The target was an EfeO-type cupredoxin-like domain-containing protein from Gammaproteobacteria, possibly represented here by a single domain. The binder was an antibody Fv.

Target sequence: MSPCVYTPSVIEVQAGSPLTLKFNRKDASPCTETVLIPALEISASLKLNDITSVPVPALAVGKYEFHCQMQMYRGVINVV

Starting design: VH: QVQLLESGGGLVQPGGSLRLSCAASGFTFDDYAMSWVRQAPGKGLEWVSGISPYGGSTYYADSVKGRFTISRDNSKNTLYLQMNSLRAEDTAVYYCARAYDPYTTVGGFGYWGQGTLVTVSS VL: QSVLTQPPSASGTPGQRVTISCSGSSSNGRLYFPSWYQQLPGTAPKLLIYKSKQRPSGVPDRFSGSKSGTSASLAISGLQSEDEADYYCSALDLKNGRIVFGGGTKLTVL

In silico complex, binder last:
Amino acid sequence: MSPCVYTPSVIEVQAGSPLTLKFNRKDASPCTETVLIPALEISASLKLNDITSVPVPALAVGKYEFHCQMQMYRGVINVV
Amino acid sequence: QVQLLESGGGLVQPGGSLRLSCAASGFTFDDYAMSWVRQAPGKGLEWVSGISPYGGSTYYADSVKGRFTISRDNSKNTLYLQMNSLRAEDTAVYYCARAYDPYTTVGGFGYWGQGTLVTVSS
Amino acid sequence: QSVLTQPPSASGTPGQRVTISCSGSSSNGRLYFPSWYQQLPGTAPKLLIYKSKQRPSGVPDRFSGSKSGTSASLAISGLQSEDEADYYCSALDLKNGRIVFGGGTKLTVL
């Protein structure tokens, strides 16, 4: 089966600007309780039916994956 | 003061079962991921199992998967480890450990109990 | 199963700087969310460093951590006799979402 994805699964941002990702968790699947951005050593636990804000520092140009701890849900921050 | 107090260890024969408990106080229990970490006599640390703050995600080392079950009761501030099909190599001190930061499963174990000894021997 | 590699022992003299290495051996060699623990004999481990270089409250700044993509290091400057202990690294194995520990390093202060 194809892996599940976040909506949106690609987030485009300008380099050098900090951002806040907001995760609106509506899926009760256990994997959706966690989100990691491993390259940045960022992690968060997401409460069901709630919005969790994840601050992200200003980034250099590149692609930064975010996913749940078991990697069943994936997304990418595309910094241009 | 964060306090973690393990109980339920003891002597058990191979193939037996034990249930460990960890009573937590001094912090908001459901804000924090919890883990069990064990140490066989004279050996190093081995991560056994972890559970997310809201209890939805559980994780197990290969050595215990299918035999051990981690759970938490956030209304009782208690972490559990149900250990089935015990083997001699499960003999260890079992520590209850809390994440240092809230709302993360990966940020390091900041607080530890005193441990409870499990001995699996004929 | 993946294991983090540490030297089994390290030594130094009081006032010196010592480093302890930690490297991955299974998942492309990269380390994610490394942390470091001190264990004195007969006691539970104590967190020294988390998320590569963060120091929890109450840990002296002579303990420091660093990471390059495939390894992490704990540095202890101004070595003291009380630093004689076992030291463990841990990290996330990203492949399976599990925490792993290194085998430990016994630090002797001469």

The site comprised strand residues such as Arg25, Leu36, Glu41 to Ser45 and His67, helical residues including Pro30, Glu33 and Pro38, and loop residues Leu46, Lys47 and Gln69 to Gln71. Binder residues carry the prefix H: (heavy chain) or L: (light chain), and unprefixed residues belong to the target. Numbering is sequential along each chain and follows no antibody scheme.

All structures and outcomes were computed, and none was measured. Each mutant was built on and compared with the best design up to that point, called the reference.

## Mutant H:Y54I

H:Tyr54, in CDR-H2, lay against Glu33, Ser45, Leu46 and Lys47, and its backbone hydrogen-bonded to Glu33. Predicted binding of the H:Y54I mutant was weaker than that of the reference, and the mutation was dropped. The complex could not be modelled reliably. A shorter, branched isoleucine probably could not cover the surface spanned by the aromatic ring.

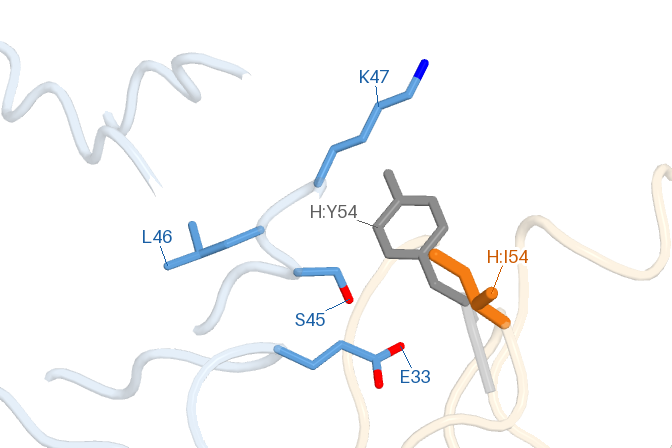
H:Y54I is shown with the old side chain in gray, the new one in orange, and target residues Glu33, Ser45, Leu46 and Lys47 in blue. Here and below, any dashes link polar atoms that lie close in one sampled model; the text counts only contacts that most of the models share.

## Mutant L:L92E

L:Leu92, in CDR-L3, only grazed Leu36 and Gln69. With L:L92E, the complex was predicted to form less readily, so leucine stayed. No dependable binding geometry emerged. The slight original contacts explain little, although a partly buried charge beside the nonpolar Leu36 may have been costly.

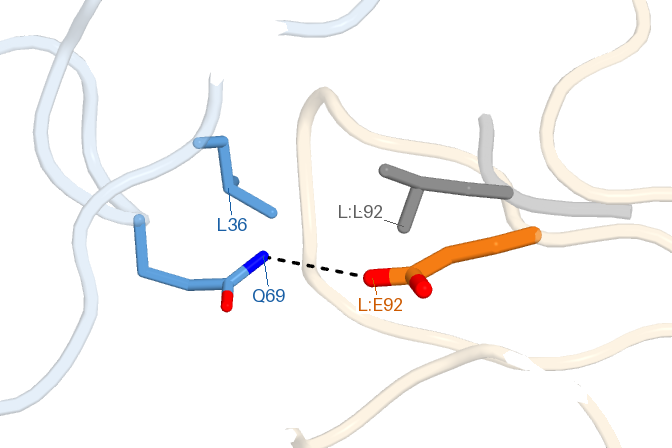
L:L92E is shown with Leu36 and Gln69.

## Mutant H:G56S

H:Gly56, in CDR-H2, hydrogen-bonded to Glu33 through its backbone. Predicted binding held steady with H:G56S, and the reference was unchanged. Serine kept the backbone bond and added a side-chain hydrogen bond to Glu33. The position evidently had room for a small side chain, but the new bond may merely have replaced one to water.

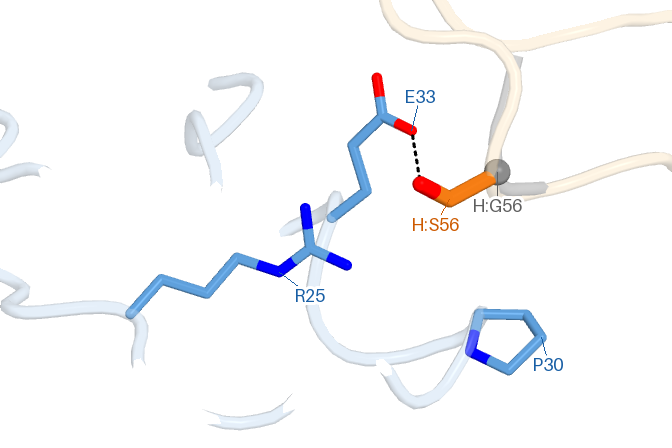
H:G56S is shown with Arg25, Pro30 and Glu33.

## Mutant L:L94I

L:Leu94, in CDR-L3, rested against Pro38 and His67 and made a backbone hydrogen bond to Gln71. Under L:L94I, the modelled interface became neither stronger nor weaker, and leucine was retained. Isoleucine reproduced all of these contacts, suggesting that this patch accepted either branching pattern in an aliphatic side chain of this size.

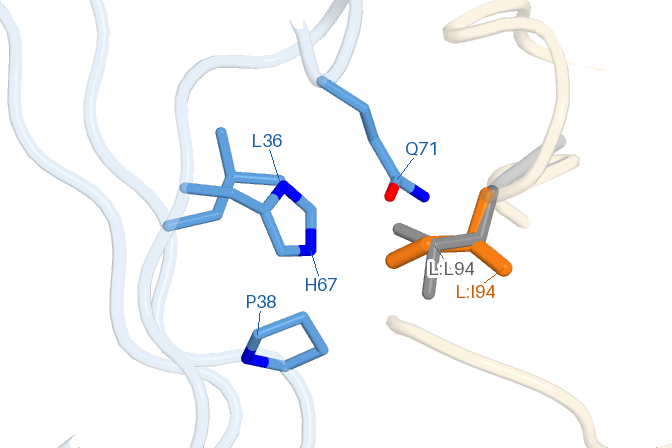
L:L94I is shown with Leu36, Pro38, His67 and Gln71.

## Mutant H:G55N

H:Gly55, in CDR-H2, made only marginal contact with Glu33. Relative to the reference, H:G55N weakened the predicted interaction and was discarded. The mutant's position on the target was uncertain. Glycine may have supplied flexibility or clearance that let the neighbouring loop residues close around Glu33.

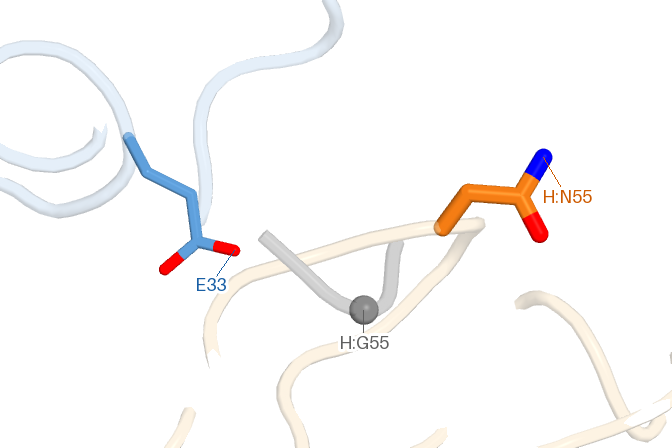
H:G55N is shown with Glu33.

## Mutant H:T104D

H:Thr104, in CDR-H3, hydrogen-bonded to Ser43. The H:T104D mutant was predicted to bind more strongly and became the reference. Aspartate kept the bond to Ser43. Nearby, the H:Thr105 backbone gained a hydrogen bond to Ser43 and H:Val106 met Gln69, while L:Phe33 lost contact with Ser43. A carboxylate is a good acceptor for a serine hydroxyl, but the gain may equally have come from a small resettling of the loop.

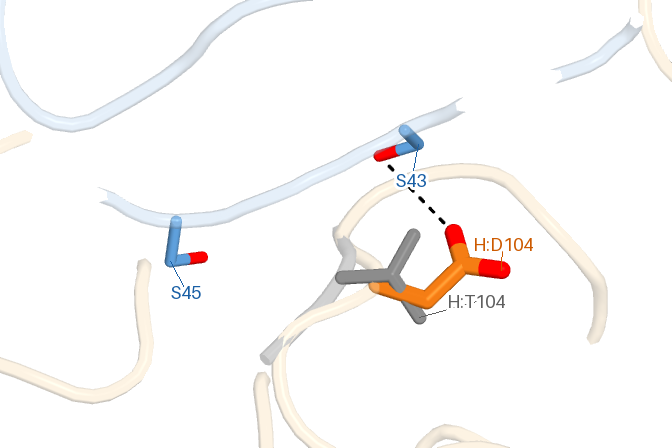
H:T104D is shown with Ser43 and Ser45.

## Mutant H:P53Y

H:Pro53, in CDR-H2, sat against Ser45. With H:P53Y, the complex was expected to form far less readily, and proline was kept. Modelling gave no trustworthy arrangement of the partners. Tyrosine was probably too large for the space beside Ser45, and losing the proline ring may also have loosened the loop.

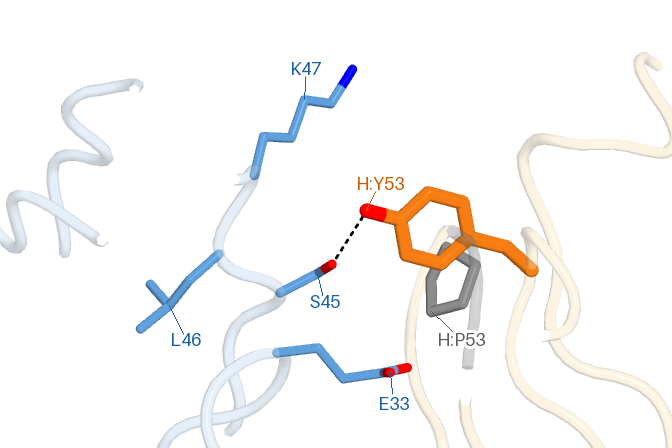
H:P53Y is shown with Glu33, Ser45, Leu46 and Lys47.

## Mutant L:F33L

In the reference, L:Phe33 of CDR-L1 contacted Pro38, Glu41 and Ile42, and its backbone hydrogen-bonded to Glu41. Predicted binding deteriorated sharply with L:F33L, which was not carried forward. The mutant could not be placed on the target with confidence. Leucine is also hydrophobic, so the size and flat face of the ring were likely what suited this surface.

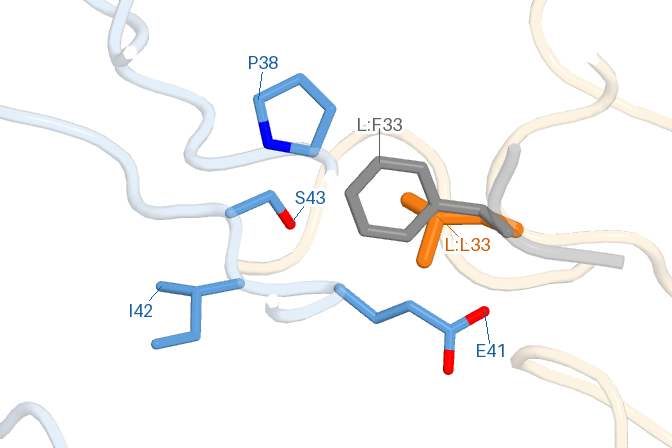
L:F33L is shown with Pro38, Glu41, Ile42 and Ser43.

## Mutant H:S57L

H:Ser57, in CDR-H2, hydrogen-bonded to the backbone of Pro30. Under H:S57L, the modelled interface became stronger, and the mutation joined H:T104D in the reference. Leucine gave up the hydrogen bond and nestled against Pro30, Gln69 and Met70, while L:Phe33 regained contact with Ser43. Covering the nonpolar proline and methionine side chains was apparently worth more than the lost polar bond.

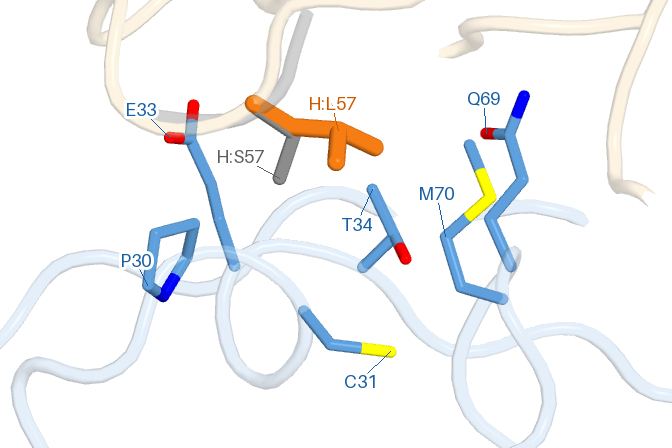
H:S57L is shown with Pro30, Cys31, Glu33, Thr34, Gln69 and Met70.

## Mutant L:K51D

L:Lys51, in CDR-L2, lay alongside Glu41. Relative to the reference, L:K51D made the predicted interaction much weaker, and lysine remained. No reliable model of the complex was obtained. The charge reversal would have put a carboxylate near Glu41, so repulsion was a plausible cause, together with loss of the long side chain's contact.

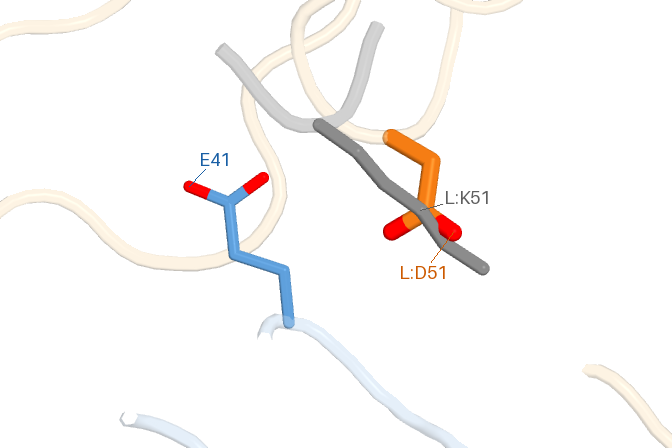
L:K51D is shown with Glu41.

## Mutant H:G56P

H:Gly56 still made its backbone hydrogen bond to Glu33. Predicted binding of the H:G56P mutant was far weaker than that of the reference, and it was set aside. Proline touched Pro30 and Glu33 but lost the hydrogen bond. Elsewhere, H:Val106 gained contact with Leu36, H:Leu57 drew away from Gln69, and H:Thr105 lost its backbone bond to Ser43. Unlike glycine and serine, proline has no backbone NH to offer a carboxylate, which probably explained much of the loss.

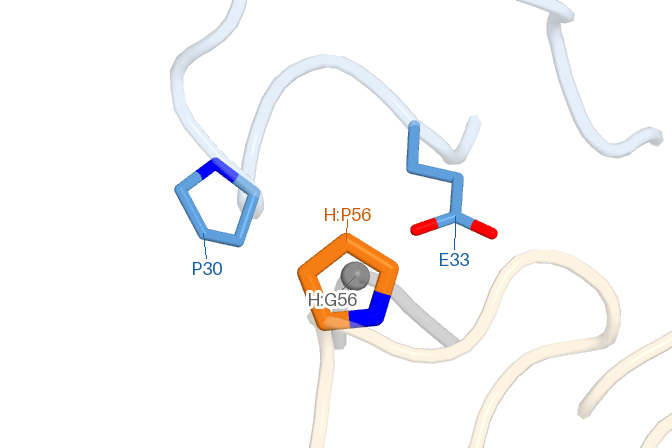
H:G56P is shown with Pro30 and Glu33.

## Mutant H:G56D

H:G56D replaced the same glycine, whose contact was the backbone bond to Glu33. The complex was predicted to form more readily, and this mutant became the reference. Aspartate preserved the backbone bond, lay against Glu33 and formed a salt bridge with Arg25. That ion pair, which serine could not supply, apparently outweighed having a like charge close to Glu33.

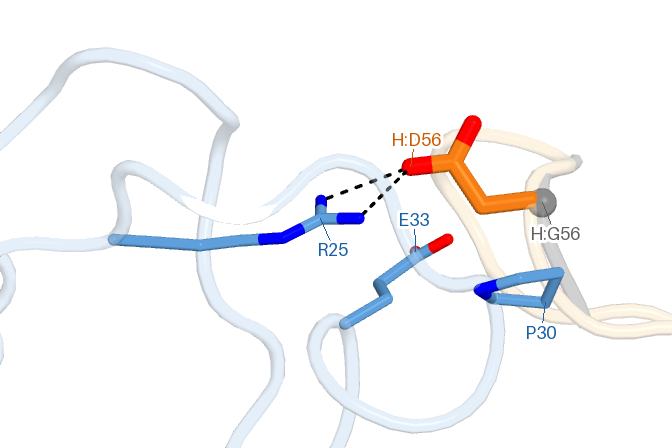
H:G56D is shown with Arg25, Pro30 and Glu33.

## Mutant H:T105N

H:Thr105, in CDR-H3, hydrogen-bonded to Gln69. Predicted binding was essentially unchanged by H:T105N, so threonine stayed. Asparagine bonded to Thr34 instead, and L:Lys51 gained a hydrogen bond to the Glu41 backbone. Meanwhile, H:Tyr59 no longer rested against Gln69, and H:Tyr103 lost a backbone hydrogen bond to Ser45. These gains and losses seemed to cancel.

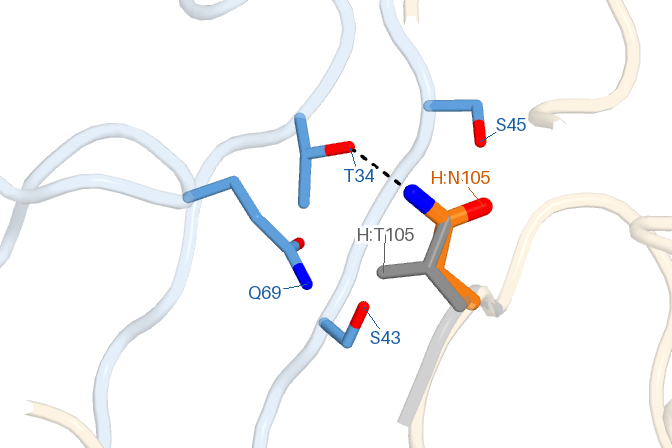
H:T105N is shown with Thr34, Ser43, Ser45 and Gln69.

## Mutant L:K95S

L:Lys95, in CDR-L3, just brushed Gln71. Under L:K95S, the modelled interface was about as strong as before, and the mutation was not adopted. Serine made similarly faint contact with Gln71, suggesting that neither length nor positive charge mattered much at this edge of the site.

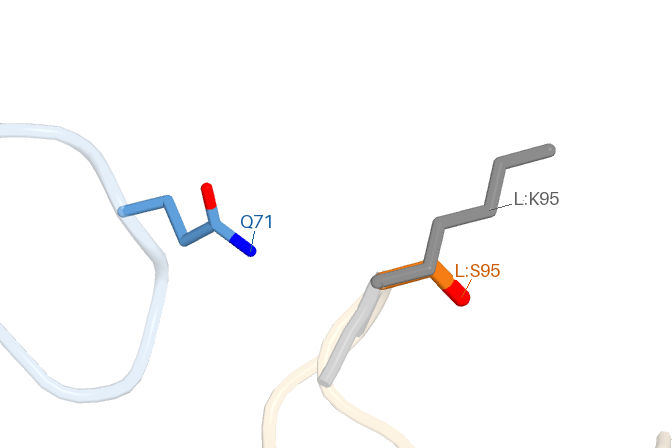
L:K95S is shown with Gln71.

## Mutant H:D104T

H:D104T restored the original threonine in place of H:Asp104, which hydrogen-bonded to Ser43. Relative to the reference, the predicted interaction was neither stronger nor weaker, and aspartate was retained. Threonine also bonded to Ser43, although H:Tyr59 lost a hydrogen bond to Gln69. The earlier advantage of aspartate was thus not evident once H:Asp56 and H:Leu57 were present, and the contacts did not explain why.

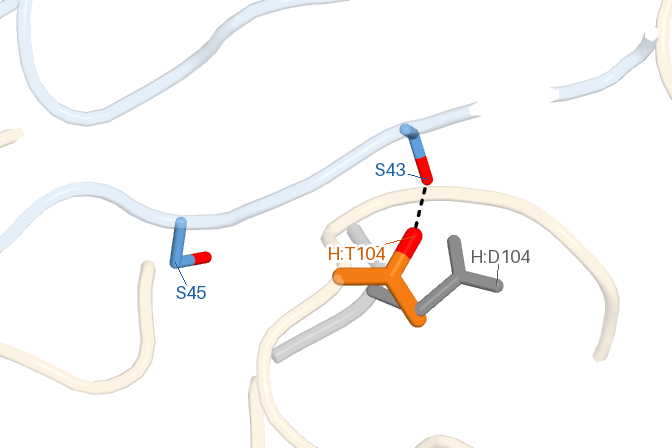
H:D104T is shown with Ser43 and Ser45.

## Mutant L:Y32I

L:Tyr32, in CDR-L1, leaned on Pro38. Predicted binding of the L:Y32I mutant was on par with that of the reference, which was left unchanged. Isoleucine maintained the Pro38 contact, although L:Phe33 lost its backbone hydrogen bond to Glu41. Nonpolar contact appeared to suffice here, with no need for a ring or hydroxyl.

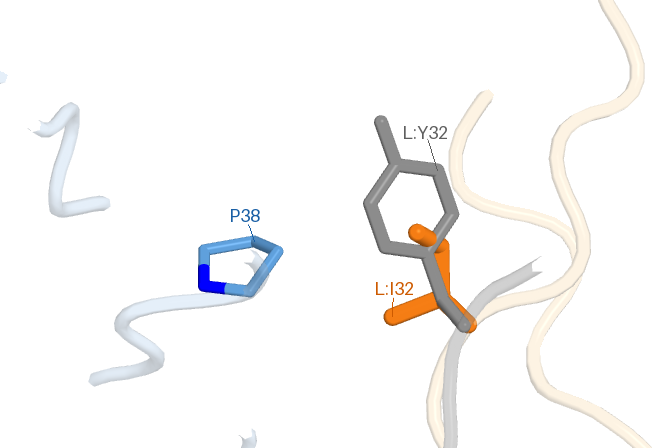
L:Y32I is shown with Pro38.

## Final design

The best design overall carried H:G56D + H:S57L + H:T104D. Its predicted binding was far stronger than that of the starting design, and its interface was modelled with moderate confidence.

Final sequence: VH: QVQLLESGGGLVQPGGSLRLSCAASGFTFDDYAMSWVRQAPGKGLEWVSGISPYGDLTYYADSVKGRFTISRDNSKNTLYLQMNSLRAEDTAVYYCARAYDPYDTVGGFGYWGQGTLVTVSS VL: QSVLTQPPSASGTPGQRVTISCSGSSSNGRLYFPSWYQQLPGTAPKLLIYKSKQRPSGVPDRFSGSKSGTSASLAISGLQSEDEADYYCSALDLKNGRIVFGGGTKLTVL

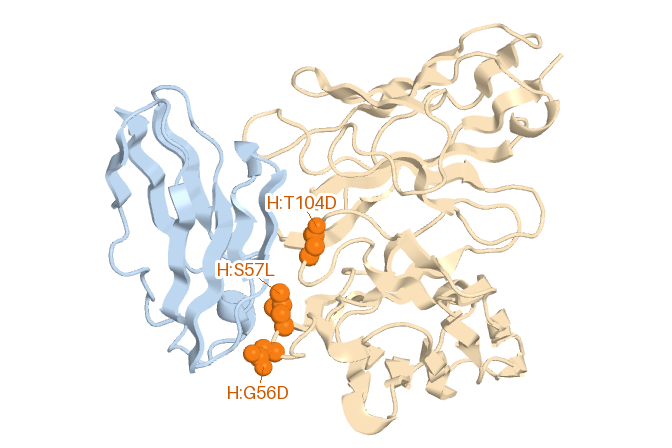
The whole final complex is shown with the target in pale blue, the binder in pale orange, and the side chains that differ from the start as orange spheres.

## What the target favored

The predictions favored a CDR-H2 loop closely fitted around Glu33, with proline at H:53, a broad aromatic ring at H:54 and glycine at H:55. Position H:56 did best with an aspartate that reached Arg25 while keeping its backbone bond to Glu33, and H:57 with a hydrophobic side chain against Pro30 and Met70. In CDR-H3, the backbone of H:103 bonded to Ser45, while small polar side chains suited H:104, facing Ser43, and H:105, facing Gln69 or Thr34.

On the light chain, the predictions favored phenylalanine at L:33 over Pro38, Glu41 and Ile42, and lysine at L:51 beside Glu41. Positions L:32 and L:94 accepted alternative nonpolar contacts with Pro38, and L:95 tolerated serine. The changes to avoid, on these predictions, were aliphatic replacements for the rings at H:54 and L:33, added bulk at H:53 or H:55, proline at H:56, and acidic side chains at L:51 or L:92.